# Fitting a nanobody to a Leucobacter FHA protein

A proline in one of the target's loops lies against both CDR1 and CDR3 of the starting nanobody. The target is the pSer/pThr/pTyr-binding forkhead-associated (FHA) protein of Leucobacter aridicollis, possibly just one domain of it. All structures and outcomes here are computed, with no experimental check.

Target: MTVAVRNEPEDFDSTVMVSRSSATNCVLVLPDGSEYPLSTDTILGRRPDASPHVQTLALPDATKTLSRTHARIWYDGTHWCLEDLGSVNGVSVLAEDNTERVLDAGVATPLMSPRFKLGTLEVTLAVPSA

Starting nanobody: QVQLVESGGGSAQPGGSLRLSCAVSGSTSRIFYYGWFRQAPGKQRELVARIATADGSTNYADSVKGRFTISRDNGWNTVYLQSNSLKPEDSAVYYCNVMKLDPRLGVLNIYWGQGTQVTVSS

Computed backbone of the complex, before any changes:
């Protein structure tokens, strides 16, 4: 007698969950291959100011083009979004063919490519360990 | 799904060379990066070399610049790491990986091979 009830799947179902919350399990990957775990709403910069309402993430940048408070990245429930917070050297998104689109400061932009630049620092949005 | 199989590891003397290969098969569209990483016991995994599909540009760890070269065949079916002038500190498990676009989420998924051991005698 097989009793399927004993092996009740905790979260499934052997079926793949279609939850969109797995999109929030991301890292930023820097050119040296280092990974920085990402919150769902994060201020990026060389030394971003602490805030009780949003996480901050300091990124190393040997090119020294990263502003103290440079950009905001967040998940809106559908897409990761990026906004230049008035940085000195700008924010751009890189298409698959390396064409570069510079963002207007203060304008939230849904990311259609996982590659972007903070000044000259290239950063990649990824899910670790597939 | 992507499958990655490393080969070419083994033992070498200081100053020697090894050529690592990574066979890449399965669902290989939309791969943005191919890379080699390594991990020595008790250490964090670190990038060794990476090549971008968009323009062939490469990145190397400072510790291997001038000694290691990442390359690939014309079809991106195999990625190589030519590892010259080997030192004992190059001893590690070497992993290849790919970063492949998930078009539904707009992020890259990272896929790893099983690793191949490189041992350079001290």

Numbering is sequential along each chain, with no antibody scheme applied. The proline is target P114. Beside it, CDR3 pairs backbone to backbone with the target strand running from T124 to V127, while CDR1 faces target E96 and R115. Every substitution is in the nanobody, and the starting design is the first lead.

## 1. P103K

Introduce P103K and what you get is a large decline in predicted binding. This CDR3 proline has no steady target contact, yet with lysine the complex cannot be placed confidently. The ring may help hold the loop in shape.

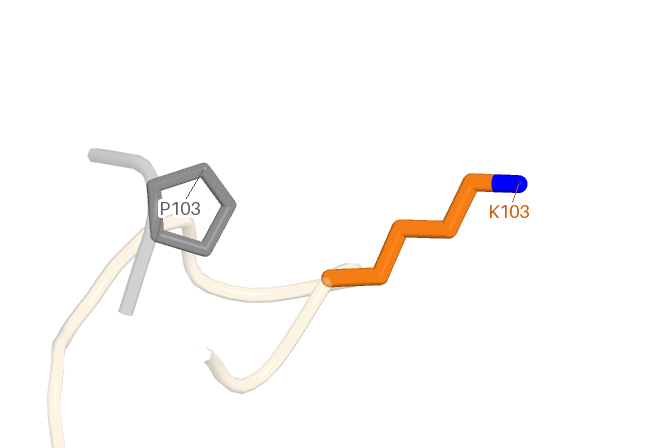
P103K laid onto the earlier pose, with the old side chain gray, the new one orange and no target residue (otherwise blue) close enough to draw. Here and below, any dashes link polar atoms that lie close in one sampled model; the text follows the consensus of the predictions, so the two can differ.

## 2. D55L

Carrying D55L, the nanobody is predicted to attach much less firmly. D55 in CDR2 hydrogen-bonds to target N98. Leucine cannot make that bond, which may be why no reliable pose emerges.

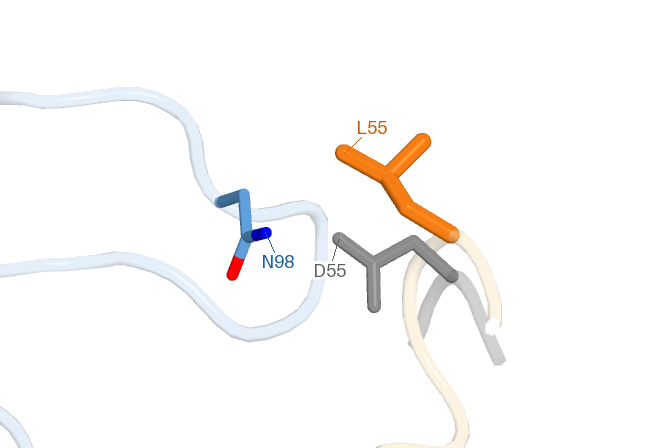
D55L beside target N98.

## 3. D55Y

Checked in silico, D55Y looks like a major downgrade. Again the aspartate that bonds to target N98 is gone and the pose is uncertain. Tyrosine has a hydroxyl, but on a much longer frame, so the position seems to prefer a short polar group.

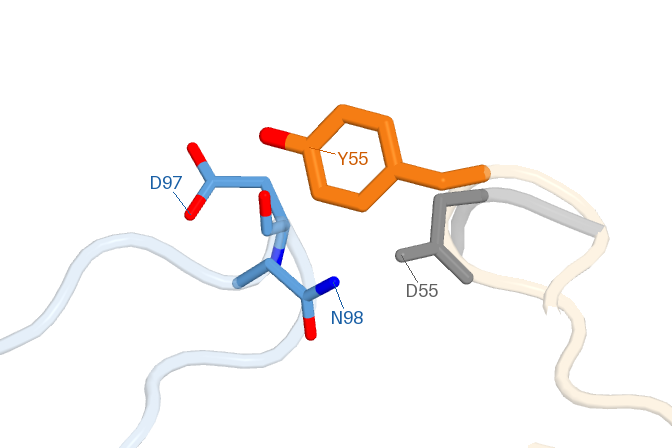
D55Y laid onto the earlier pose, near target D97 and N98.

## 4. L108M

Given L108M, the variant is expected to surpass the current lead, and it takes over. Like leucine, this CDR3 methionine rests against target P114, T124 and A126, with backbone hydrogen bonds to L125 and V127. Elsewhere, nanobody F32 leaves target P114 and nanobody Y33 loses its bond to target E122. The contacts do not explain the gain, though an unbranched chain may settle more easily here.

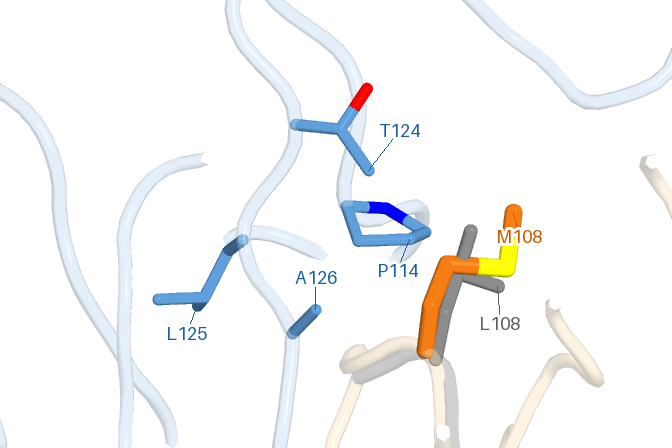
L108M with target P114, T124, L125 and A126.

## 5. F32L

Introduce F32L and predicted binding drops sharply. The CDR1 phenylalanine lies against target R115, whereas leucine finds no steady partner. It is probably too short to reach.

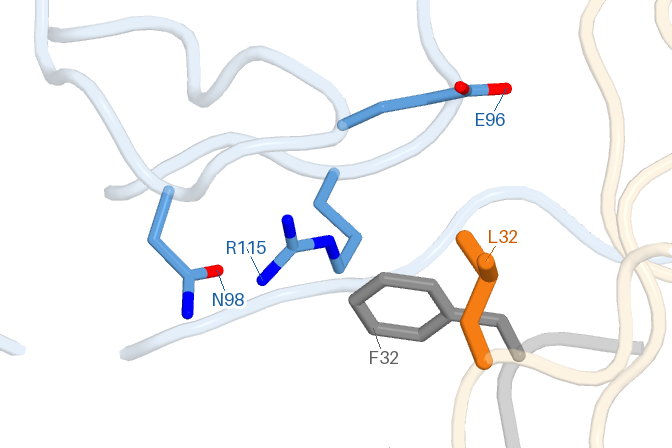
F32L near target E96, N98 and R115.

## 6. R30L

With R30L, the modelled attachment is far weaker. R30 in CDR1 forms a salt bridge with target E96, and the leucine variant has no trustworthy pose. A positive charge facing that glutamate appears to matter.

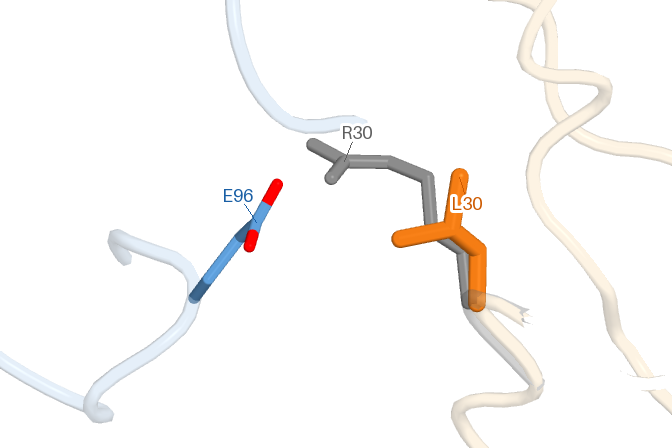
R30L laid onto the earlier pose, beside target E96.

## 7. I110F

In silico, I110F looks like a steep step down. I110 in CDR3 sits against target A126 and P128 and bonds through its backbone to V127. With phenylalanine the placement becomes uncertain, perhaps because the ring crowds the strand pairing.

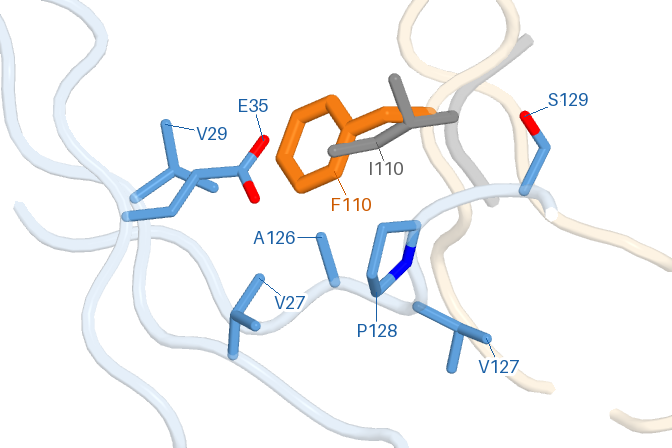
I110F laid onto the earlier pose, among target V27, V29, E35 and A126 to S129.

## 8. Y111T

Given Y111T, the variant is expected to roughly equal the current lead, which stays. Neither side chain at this CDR3 position holds a steady target contact, so the ring seems dispensable. Nanobody Y33 regains its bond to target E122, with no net benefit.

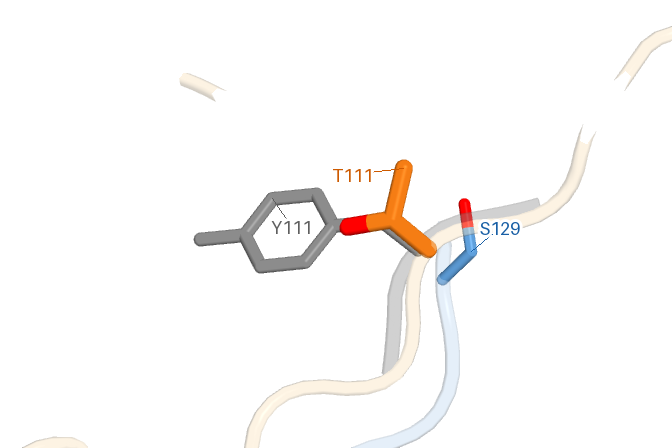
Y111T near target S129.

## 9. L105M

Introduce L105M and there is no real shift in predicted binding, so leucine stays. In CDR3 it only grazes target W80, while methionine leans on target Y75. Either flexible or branched, a medium hydrophobic side chain seems to serve.

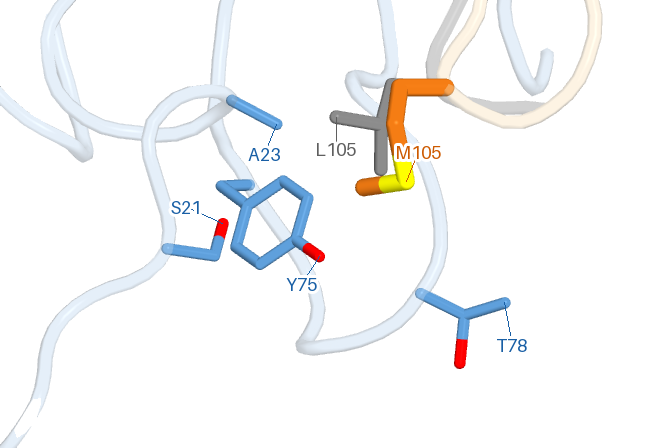
L105M with target S21, A23, Y75 and T78.

## 10. M108W

Carrying M108W, the nanobody is predicted to hold on far less firmly. Methionine fits among target P114, T124 and A126, but tryptophan yields no dependable pose. A space that accepts leucine and methionine is probably too tight for an indole.

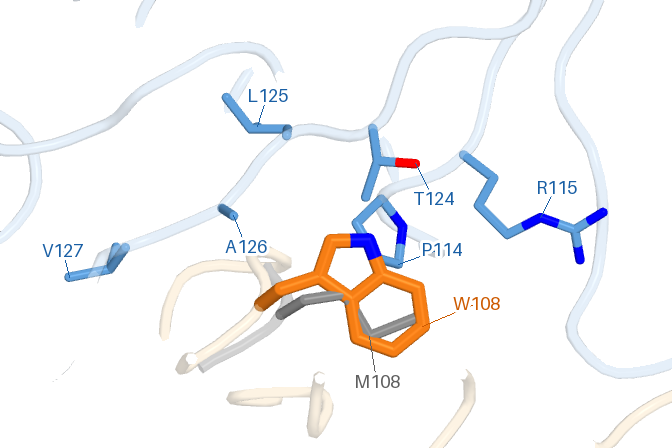
M108W with target P114, R115 and T124 to V127.

## 11. G106Y

Checked in silico, G106Y looks like an upgrade, and it becomes the current lead. The CDR3 glycine only brushes target L111 to P114 and L125. Tyrosine lies against target L111, M112 and S113, plausibly covering loop surface that glycine leaves exposed.

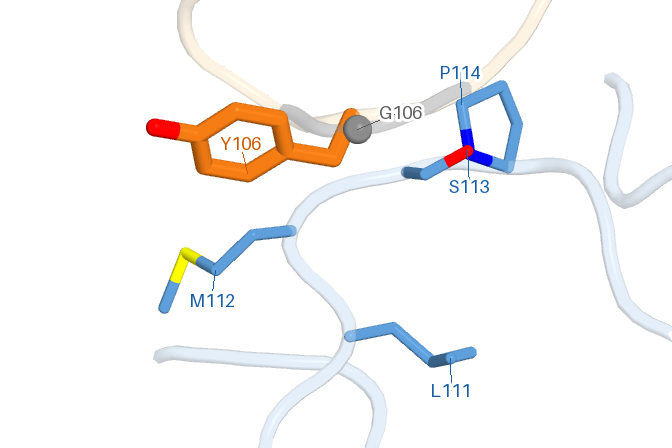
G106Y beside target L111, M112, S113 and P114.

## 12. D102Y

Given D102Y, the variant is expected to fall far short of the current lead. Neither residue at this CDR3 position steadily touches the target. However, nanobody N59 loses its bond to the backbone of target P31, and nanobody I110 leaves target P128. The effect may be indirect, through loop shape.

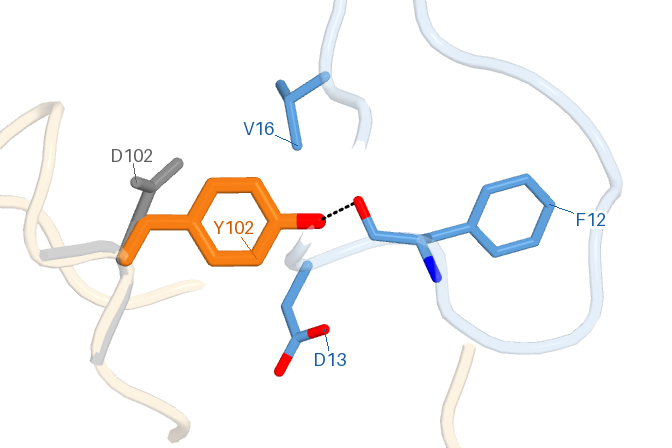
D102Y, with the old binder laid onto the new pose, near target F12, D13 and V16.

## 13. Y33M

Introduce Y33M and predicted binding declines. In the current lead this CDR1 tyrosine is again hydrogen-bonded to target E122, while methionine makes no lasting contact. Nanobody R50 replaces N59 in bonding to the backbone of target P31, and nanobody M99 and Y106 lose target T124 and S113, respectively. The polar ring may help seat the wider interface.

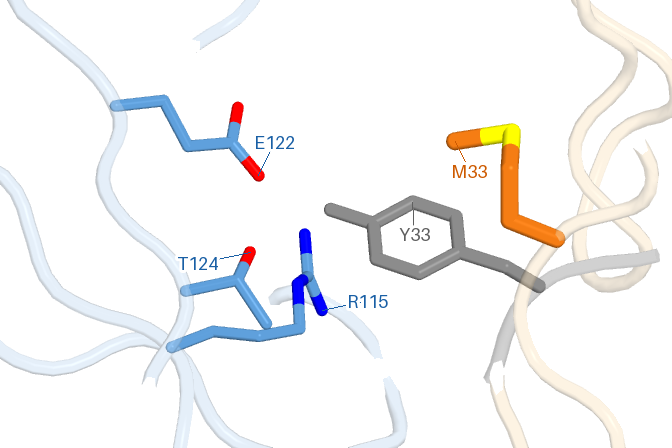
Y33M near target R115, E122 and T124.

## 14. V107Y

With V107Y, the computed attachment is much weaker. Both side chains at this CDR3 position touch target L125 and V127. Nanobody R50 gains contact with target P31, while neighboring Y106 in CDR3 slips off target S113. These small shifts hardly explain the loss, though the larger ring may strain the fit.

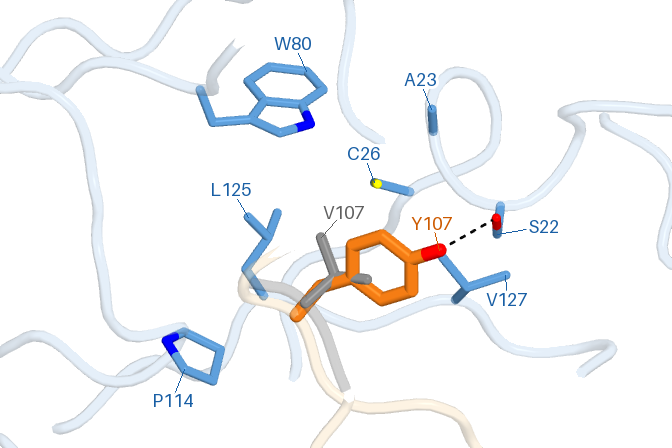
V107Y among target S22, A23, C26, W80, P114, L125 and V127.

## 15. R50V

In silico, R50V looks like a severe downgrade. R50 in CDR2 makes only glancing contact with target P31, yet valine leaves the pose unresolved. So faint a contact does not account for the result.

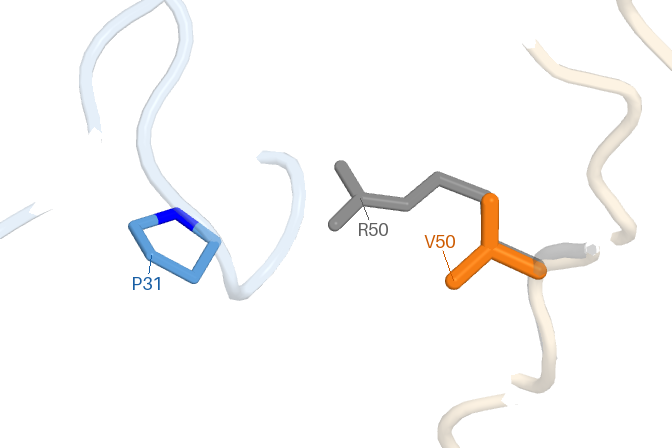
R50V laid onto the earlier pose, near target P31.

## 16. Y106F

Given Y106F, the variant is expected to about match the current lead, which keeps its tyrosine. Phenylalanine retains target M112 but trades L111 and S113 for H79. The ring, more than the hydroxyl, seems to be what counts.

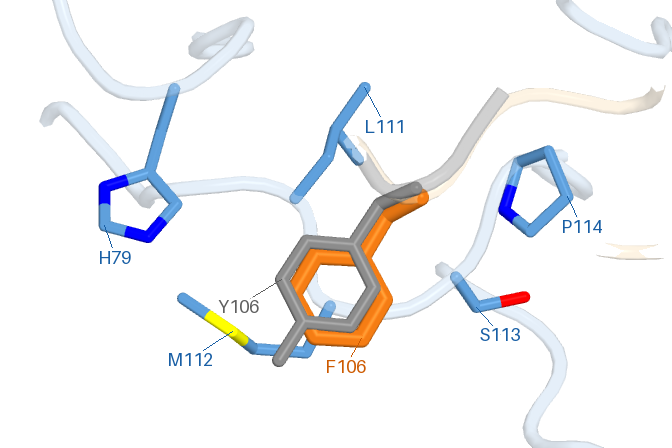
Y106F with target H79 and L111 to P114.

## 17. F32R

Introduce F32R and what you get is an improvement in predicted binding, and a new lead. Phenylalanine rested against target R115. Arginine instead lies along target E96 and forms a salt bridge with it, while nanobody Y33 now leans on target R115. Arginine probably supplies reach and a complementary charge, both of which leucine lacks.

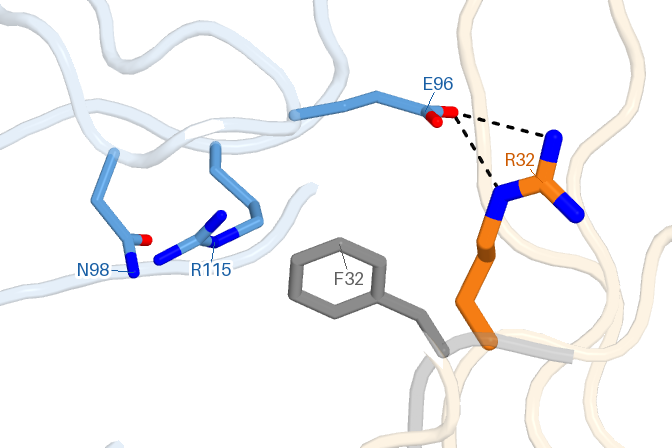
F32R with target E96, N98 and R115.

## The resulting design

The best design overall carries L108M, G106Y and F32R. It is predicted to bind far better than the start, with a confidently modelled interface.

Final nanobody: QVQLVESGGGSAQPGGSLRLSCAVSGSTSRIRYYGWFRQAPGKQRELVARIATADGSTNYADSVKGRFTISRDNGWNTVYLQSNSLKPEDSAVYYCNVMKLDPRLYVMNIYWGQGTQVTVSS

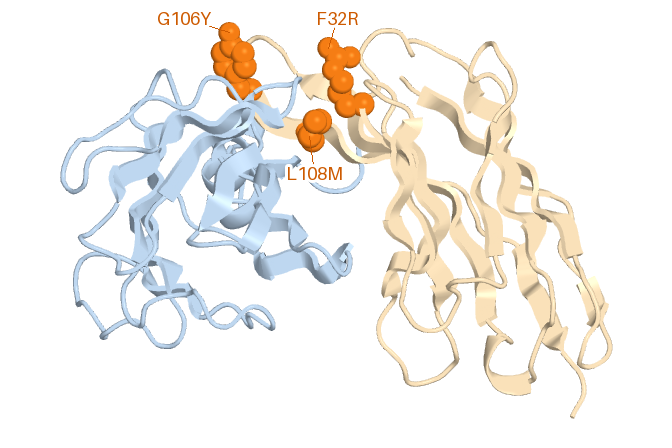
The final complex, with the target pale blue, the nanobody pale orange and the side chains that differ from the start as orange spheres.

## What this target wants

The predictions favor a CDR3 whose backbone, at positions 108 and 110, pairs with the target strand around L125 and V127. The side chains there should be aliphatic: valine at 107, methionine at 108 and isoleucine at 110, since an aromatic replacement fares much worse at each. An aromatic ring is favored at nanobody position 106, against the target loop around M112. Nanobody positions 105 and 111 tolerate the changes tried.

In CDR1, the predictions favor positive charge toward target E96 and a tyrosine at 33 beside target R115. R32 holds the salt bridge in the final model, and leucine is disfavored at both 30 and 32.

They also favor keeping nanobody R50, D55, D102 and P103. None has a steady target contact in the final model, yet every replacement tried there sharply lowers predicted binding.